Researcher: The target is a pyridoxamine 5'-phosphate oxidase N-terminal domain-containing protein from Vibrio.

Target sequence: MEIIEQDDRLNLDEFLTRPLYAFLASMSGNGACCSPVWFLWEDKKIWIISVKGDSFAKRVNESPNCSISIVDWDKDSGKSQHIGLRGTAELDEFDKVKANRLLSKYLGSEVLKWPQRFVDFQNSPGNVLVRFTPKSVVVRDQSYRFRG

Starting minibinder: PSFGRELLRAAETGDATALMGVVRRLLAARGAAPLPFENEEDEDSDYSEDVKRLHRLYMRLEAAETREEAARAVREAVQ

Predicted structure:
């Protein structure tokens, strides 16, 4: 993995622990597609849950080169940070333990409080994990302050 | 749709939670569960039309704050 640009005020590993949406850009026969997904940063990979019927998993399986953009922006404070990744995605066997670590990042650790749809799907057939391996990364902090 | 009468009947007496239970059962009968995400562009999805309708109804029921909102969601989904 090559870091093309790294703002020293922003740590890549810490940023990727935040419960943000990742935007996965992939190719289809009809052009580029962009999928908003939840993600887990683990083992220097970005992991994404895919359920039966999801087309983005089929797209990356056929054309593995893709990119991911992740943004942390807060209008009130002026936080404006982003990470851009280019790399390849592959399909991996569904692993409930890893899936629940991913979901806990967004839903919290108290599984009994989760909306039931995030529990029920885990026992359905056809789930996979998408494993994105970054080849290049840009890490930028463009935060601003309002003038007083 | 084939599940319409059951849902309309359940909406007469049930709240959103009870209706979500009915939708889960209808999805299970189709080999599915409520989807955790709706990440796909519509034309690329492999889901059947019934599963899509049931999933969208499930999310509307989860968000419903009143029984009237839940009943309306059911009526719209079965049209």
């Amino acid at each position: 993995m090559e870091i093309i640009e790294q703002d020293d005020r922003l740590n890549l590993d810490e940023f990727l622990t935040r419960p943000l949406y990742a935007f996965l850009a992939s190719m289809s026969g009809n052009g580029a597609c962009c999928s908003p997904v939840w993600f887990l940063w683990e083992d220097k990979k970005i992991w994404i849950i895919s359920v039966k019927g999801d087309s983005f998993a089929k797209r990356v399986n056929e054309s593995p080169n893709c990119s991911i953009s992740i943004v942390d922006w807060d209008k009130d404070s002026g936080k404006s940070q982003h990470i851009g990744l280019r790399g390849t995605a592959e399909l991996d066997e569904f692993d409930k333990v890893k899936a629940n670590r991913l979901l806990s990042k967004y839903l919290g650790s108290e599984v009994l409080k989760w909306p039931q749809r995030f529990v029920d799907f885990q026992n359905s057939p056809g789930n996979v994990l998408v494993r994105f391996t970054p080849k290049s990364v840009v890490v930028r902090d463009q935060s601003y302050r309002f003038r007083g | 749709p084939s599940f319409g009468r059951e849902l309309l009947r359940a909406a007469e007496t049930g709240d959103a939670t009870a209706l979500m239970g009915v939708v889960r059962r209808l999805l299970a009968a189709r080999g599915a569960a409520p989807l955790p995400f709706e990440n796909e562009e519509d034309e690329d999805s492999d889901y059947s039309e019934d599963v899509k309708r049931l999933h969208r109804l499930y999310m509307r029921l989860e968000a419903a704050e009143t029984r009237e909102e839940a009943a309306r969601a059911v009526r719209e989904a079965v049209q």

Modeller: Every structure and effect discussed here is predicted, and none comes from measurement.

Researcher: The first design combines binder mutations N39D and E40G. N39 only grazes the target, while E40 hydrogen-bonds to target S55 and F56 and pairs with R59, close to the like-charged D54. What happens?

Modeller: It scores level with the starting design, which remains our template, the best so far. G40 makes no lasting contact, but D39 takes over hydrogen bonding to S55, which may offset the loss.

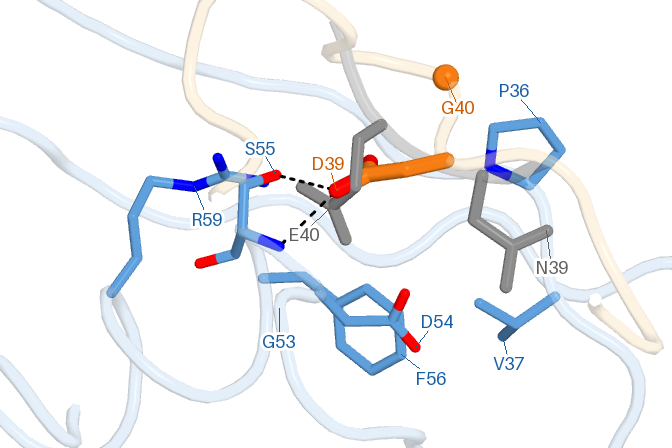
N39D and E40G near target D54, S55 and R59, with old side chains gray, new ones orange and target residues blue. In every panel, a dashed line is a polar contact in that particular model; only those that persist from model to model count as bonds in the text.

Researcher: Binder F37, in the same loop, rests against target W38 and F118. What about F37I?

Modeller: The calculation disfavors it. Isoleucine keeps W38 but loses F118, probably because it is too short to span both aromatic rings.

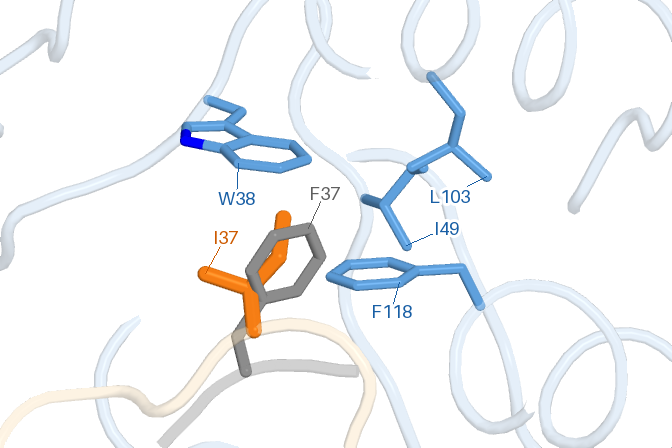
F37I beside target W38, I49 and F118.

Researcher: E40R reverses the binder's charge beside target D54, S55 and R59. How does it fare?

Modeller: About the same as the template. R40 forms a salt bridge with D54, and binder E41 picks up S55 and R59, but binder D46 loses target K58. The gains and losses seem to cancel.

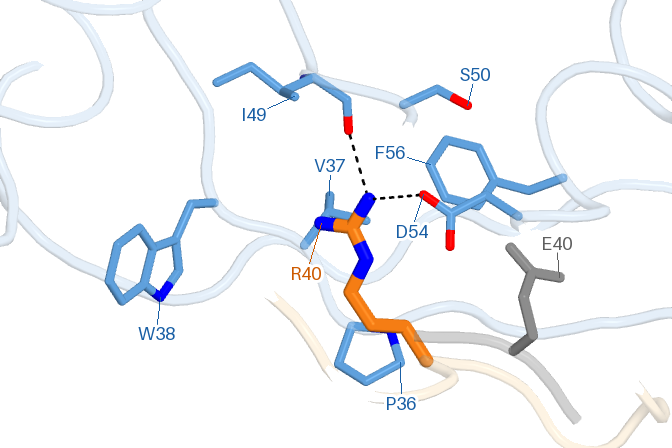
E40R near target I49, D54 and F56.

Researcher: Binder loop residue E41 has no consistent partner in the template. What does E41Y do?

Modeller: This design scores above the template and replaces it. The tyrosine lies against target C33 and hydrogen-bonds to the backbone of C34. That new anchor apparently outweighs the lost salt bridge between binder E40 and target R59.

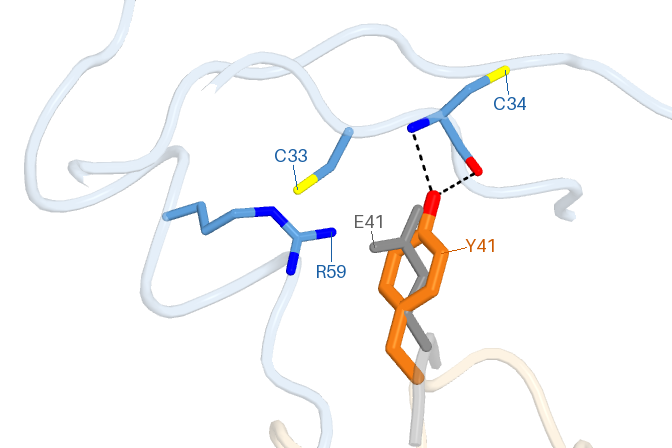
E41Y with target C33, C34 and R59.

Researcher: In the binder's third helix, M59 leans on target R117. And M59F?

Modeller: It is favored by the calculation and carried forward. F59 still meets R117, and an aromatic face plausibly suits arginine's flat, charged end. The pose also shifts, bringing binder A33 to target D120 and binder D44 to target K58, so the benefit may not be purely local.

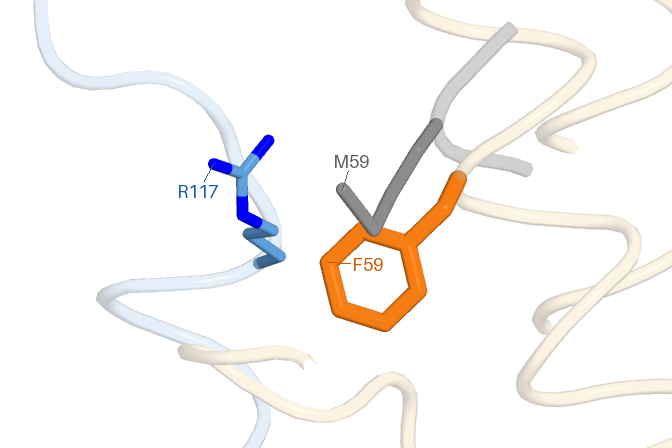
M59F beside target R117.

Researcher: In the binder loop, P34 touches target D120, and Y47 lies against target K52 and hydrogen-bonds to its backbone. What if P34K and Y47D come together?

Modeller: The design scores far below the template. In a shifted pose, K34 reaches target V51 and D47 has no stable partner. Losing either the tyrosine's contacts or the proline's rigidity could be responsible.

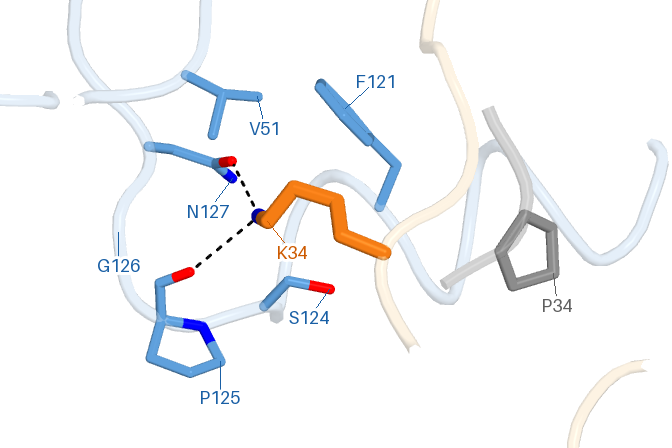
P34K near target V51 and F121, with the old binder laid onto the new pose.

Researcher: Binder E40 now hydrogen-bonds to target S55 through its own backbone. How does E40T compare?

Modeller: The calculation has no real preference, so the template stays. T40 only brushes target P36, while binder N39 bonds to S55 and binder Y41 engages C33 and C34. Again, neighbors appear to compensate.

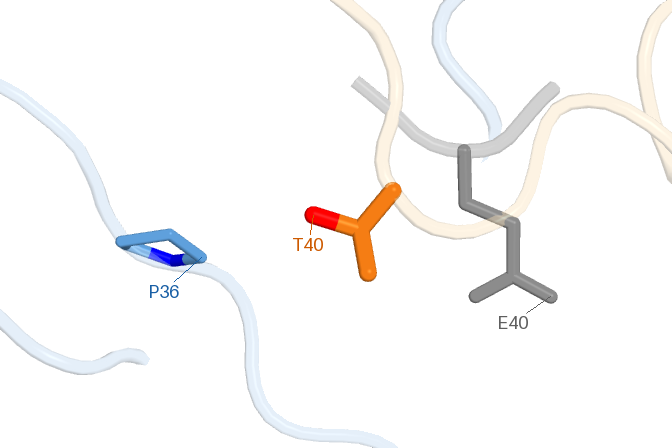
E40T near target P36, with the old binder overlaid on the new pose.

Researcher: What comes of F59L, which replaces the binder's ring against target R117?

Modeller: It scores below the template. Leucine still touches R117, but the pose moves, and binder A33 and D44 lose target D120 and K58. This suggests the ring offers something beyond hydrophobic bulk.

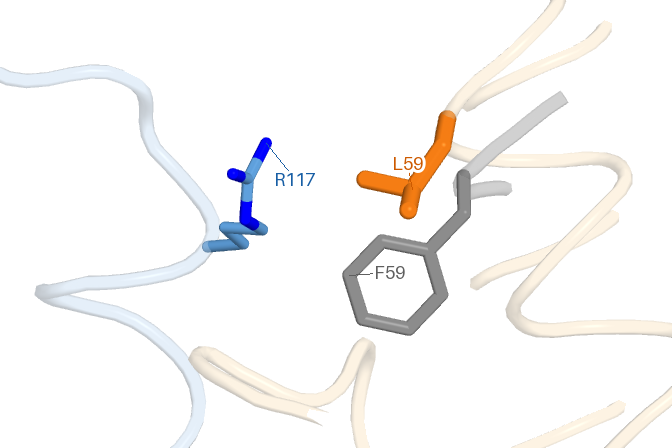
F59L next to target R117.

Researcher: Binder N39 hydrogen-bonds to target D54, and the E40 backbone to target S55. What about N39D with E40L?

Modeller: The calculation favors the pair, and both join Y41 and F59 in the template. D39 bonds to the side chain and backbone of S55, and L40 settles on target P36. Binder L35 and F37 also gain target V51 and I49, respectively. Since N39D with glycine at 40 makes no difference on the starting design, leucine's packing may matter, but neither mutation is tested alone.

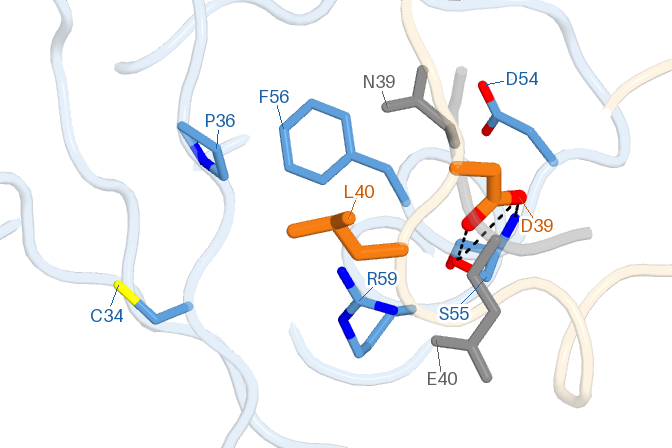
N39D and E40L with target P36, D54 and S55.

Researcher: Binder Y47 now lies over target G53 and D54, hydrogen-bonding to the D54 backbone. How does Y47F do?

Modeller: It is strongly disfavored. The ring keeps both packing contacts, but the hydrogen bond goes with the hydroxyl, which likely helps pin this end of the loop.

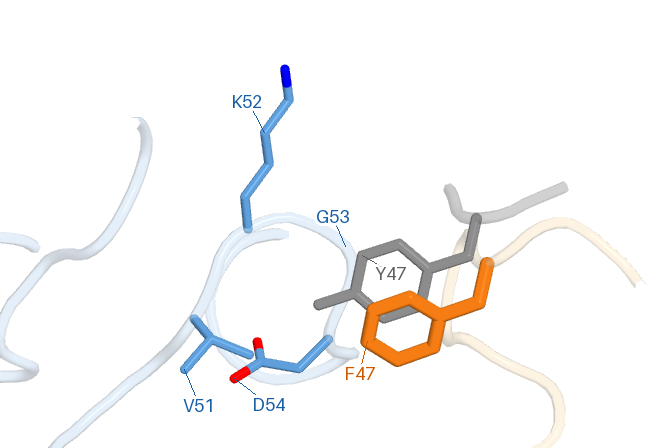
Y47F beside target G53 and D54.

Researcher: Binder loop residue D46 touches target G53, shares a backbone hydrogen bond with it, and forms a salt bridge with K58. What does D46Y give?

Modeller: A design that scores below the template. Tyrosine keeps the G53 contacts and rests on K58, but packing seems a poor substitute for charge pairing. The bridge from binder R24 to target D120 also disappears.

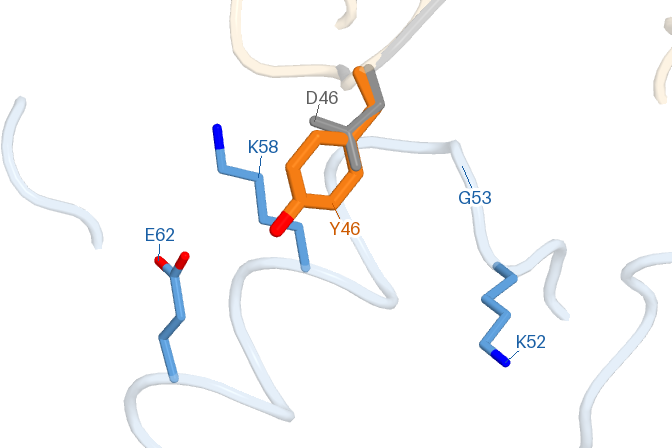
D46Y near target G53 and K58.

Researcher: Binder F37 sits among target W38, I49 and F118, with L40 on target P36. Suppose F37L and L40I are combined?

Modeller: That scores far below the template. I40 retains its contact, whereas L37 merely skims target V37 and W38. Given F37I, the missing ring is the likelier cause, though L40I may contribute.

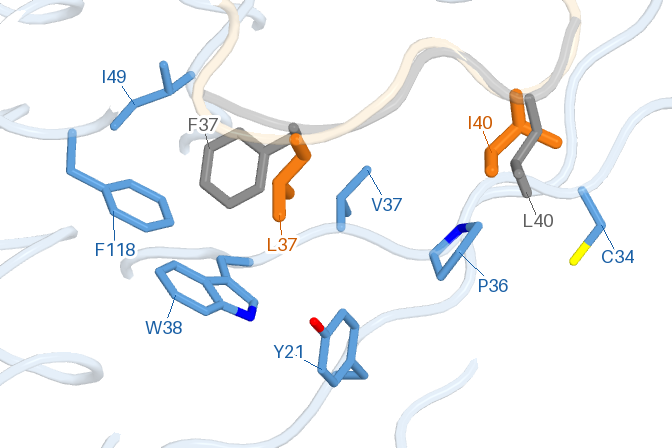
F37L and L40I with target P36, W38, I49 and F118.

Researcher: Binder Y41 covers target C33 and C34, bonds to the C34 backbone, and uses its own backbone to bond to S55. What about Y41N?

Modeller: The calculation disfavors it heavily. Only the bond to S55 survives, so asparagine presumably lacks the reach and surface to engage the cysteines.

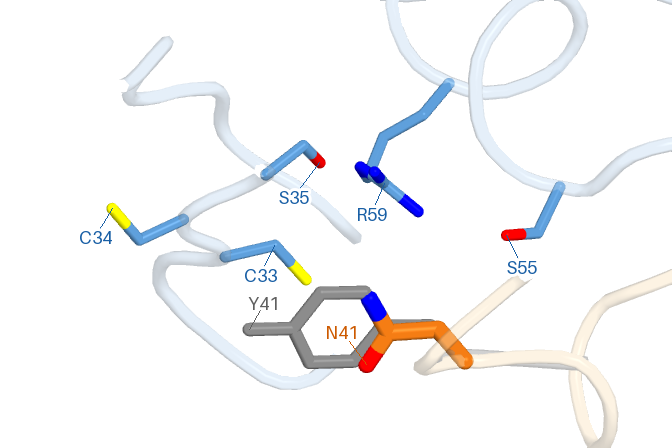
Y41N near target C33, C34 and S55.

Researcher: R24, in the binder's second helix, forms a salt bridge with target D120. Where does R24Y score?

Modeller: Far below the template. Tyrosine touches D120 but cannot complement its charge. Binder D39 also loses target S55, and Y41 loses its packing with C33, so part of the cost may arise in the loop.

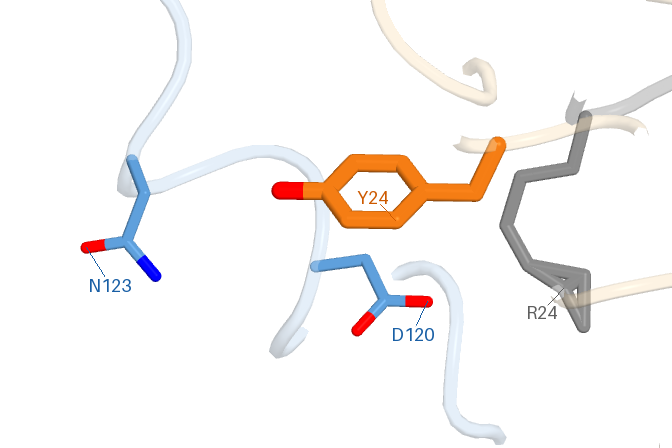
R24Y beside target D120 and N123.

Researcher: In the binder loop, L35 touches target V51, and D44 hydrogen-bonds to target N30 and, through its backbone, K58. How do L35F and D44L fare together?

Modeller: They are strongly disfavored. F35 still meets V51, but L44 loses both bonds, and binder R24, L40 and S45 lose contacts too. A hydrophobic residue at a polar site is a plausible cause, although the two mutations cannot be separated.

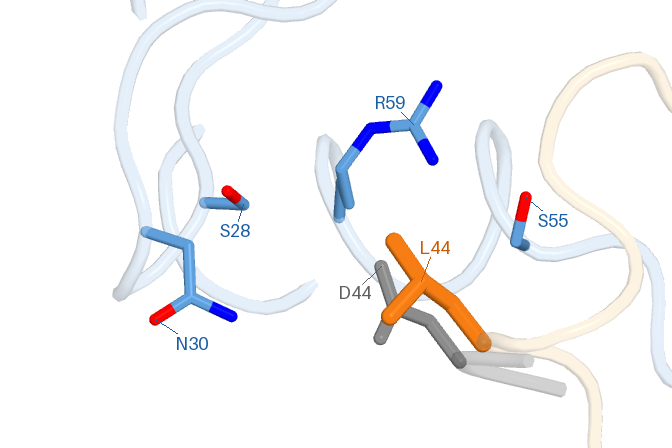
D44L near target N30, S55 and R59.

Researcher: The binder's own P36 nestles against target F118 and F121, its backbone bonding to R117. What happens with P36Q?

Modeller: It scores far below the template. Glutamine keeps all three contacts, so they don't explain the drop. Proline may hold the loop in shape, since binder F37 loses target I49 and Y47 loses its bond to D54.

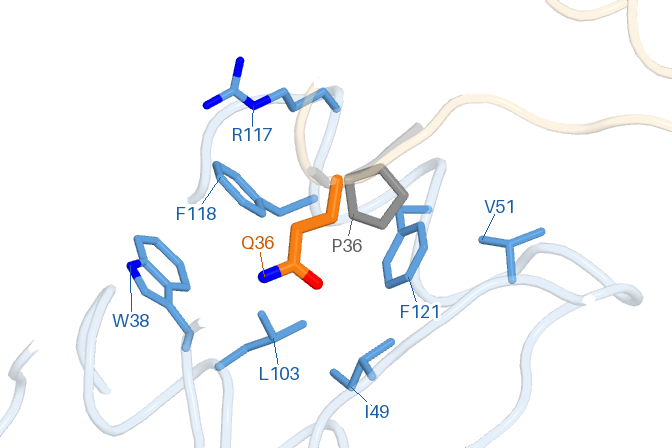
P36Q with target R117, F118 and F121.

Researcher: F37Y adds a hydroxyl to the binder ring that contacts target W38, I49 and F118. What is the result?

Modeller: The calculation strongly disfavors it. Y37 touches target V37 and I49 but leaves W38 and F118. The polar hydroxyl probably fits this hydrophobic pocket poorly and displaces the ring.

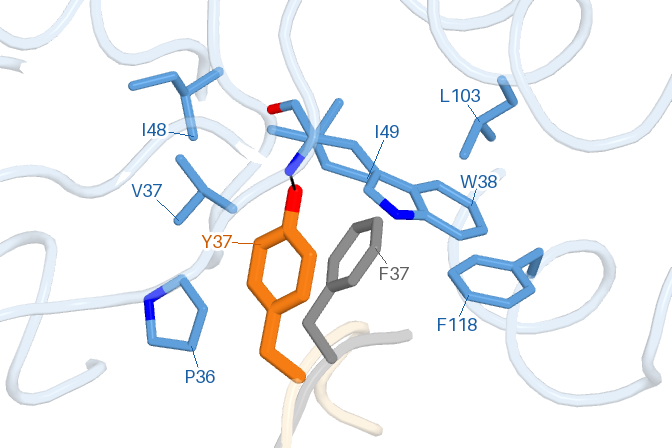
F37Y among target V37, W38, I49 and F118.

Researcher: And F59E, which puts an acid where the binder's ring meets target R117?

Modeller: It scores below the template. Despite the opposite charges, E59 hardly contacts R117. Binder E62 already pairs with that arginine in the template, so a ring may add more than a second acid.

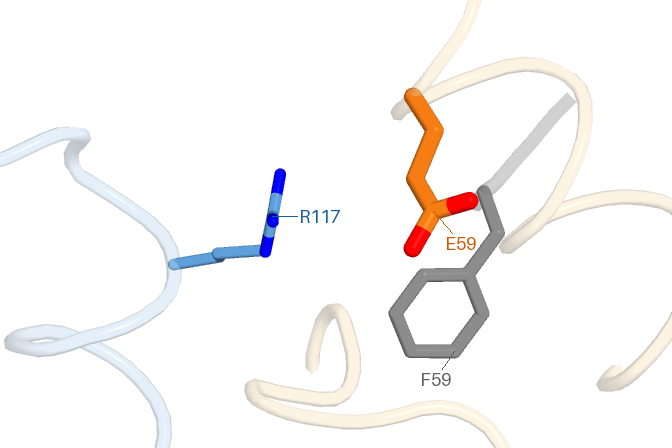
F59E near target R117.

Researcher: Which design is best overall?

Modeller: The one carrying N39D, E40L, E41Y and M59F. It scores far above the start, and its interface is predicted with confidence.

Final sequence: PSFGRELLRAAETGDATALMGVVRRLLAARGAAPLPFEDLYDEDSDYSEDVKRLHRLYFRLEAAETREEAARAVREAVQ

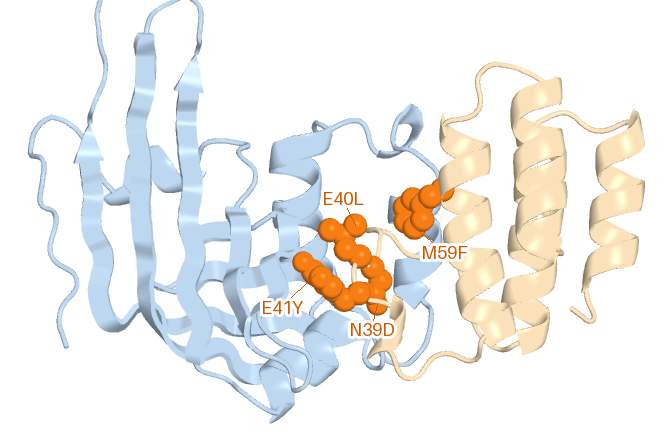
The final complex, with the target pale blue, the binder pale orange and side chains that differ from the start as orange spheres.

Researcher: What does this target want from a binder?

Modeller: The predictions favor an interface carried mainly by binder loop residues 35 to 47. Its hydrophobic part calls for proline at 36 against target F118 and F121, and phenylalanine at 37 among W38, I49 and F118, with leucines at 35 and 40 on target V51 and P36. Tyrosines at 41 and 47 combine packing with hydrogen bonds to the target backbone. Aspartates at 39, 44 and 46 meet target S55, N30 and K58, though the evidence for 39 and 44 comes from paired mutations. From the helices, the favored arrangement has arginine at 24 facing target D120, and phenylalanine at 59 joining E62 at target R117.

Position 40 tolerates several side chains, apparently because its neighbors adjust. Elsewhere, the predictions argue against shrinking the ring at 37 or adding a hydroxyl to it, replacing the proline at 36, removing the rings at 41 and 59 or the hydroxyl at 47, and trading the salt bridges at 24 and 46 for bulk.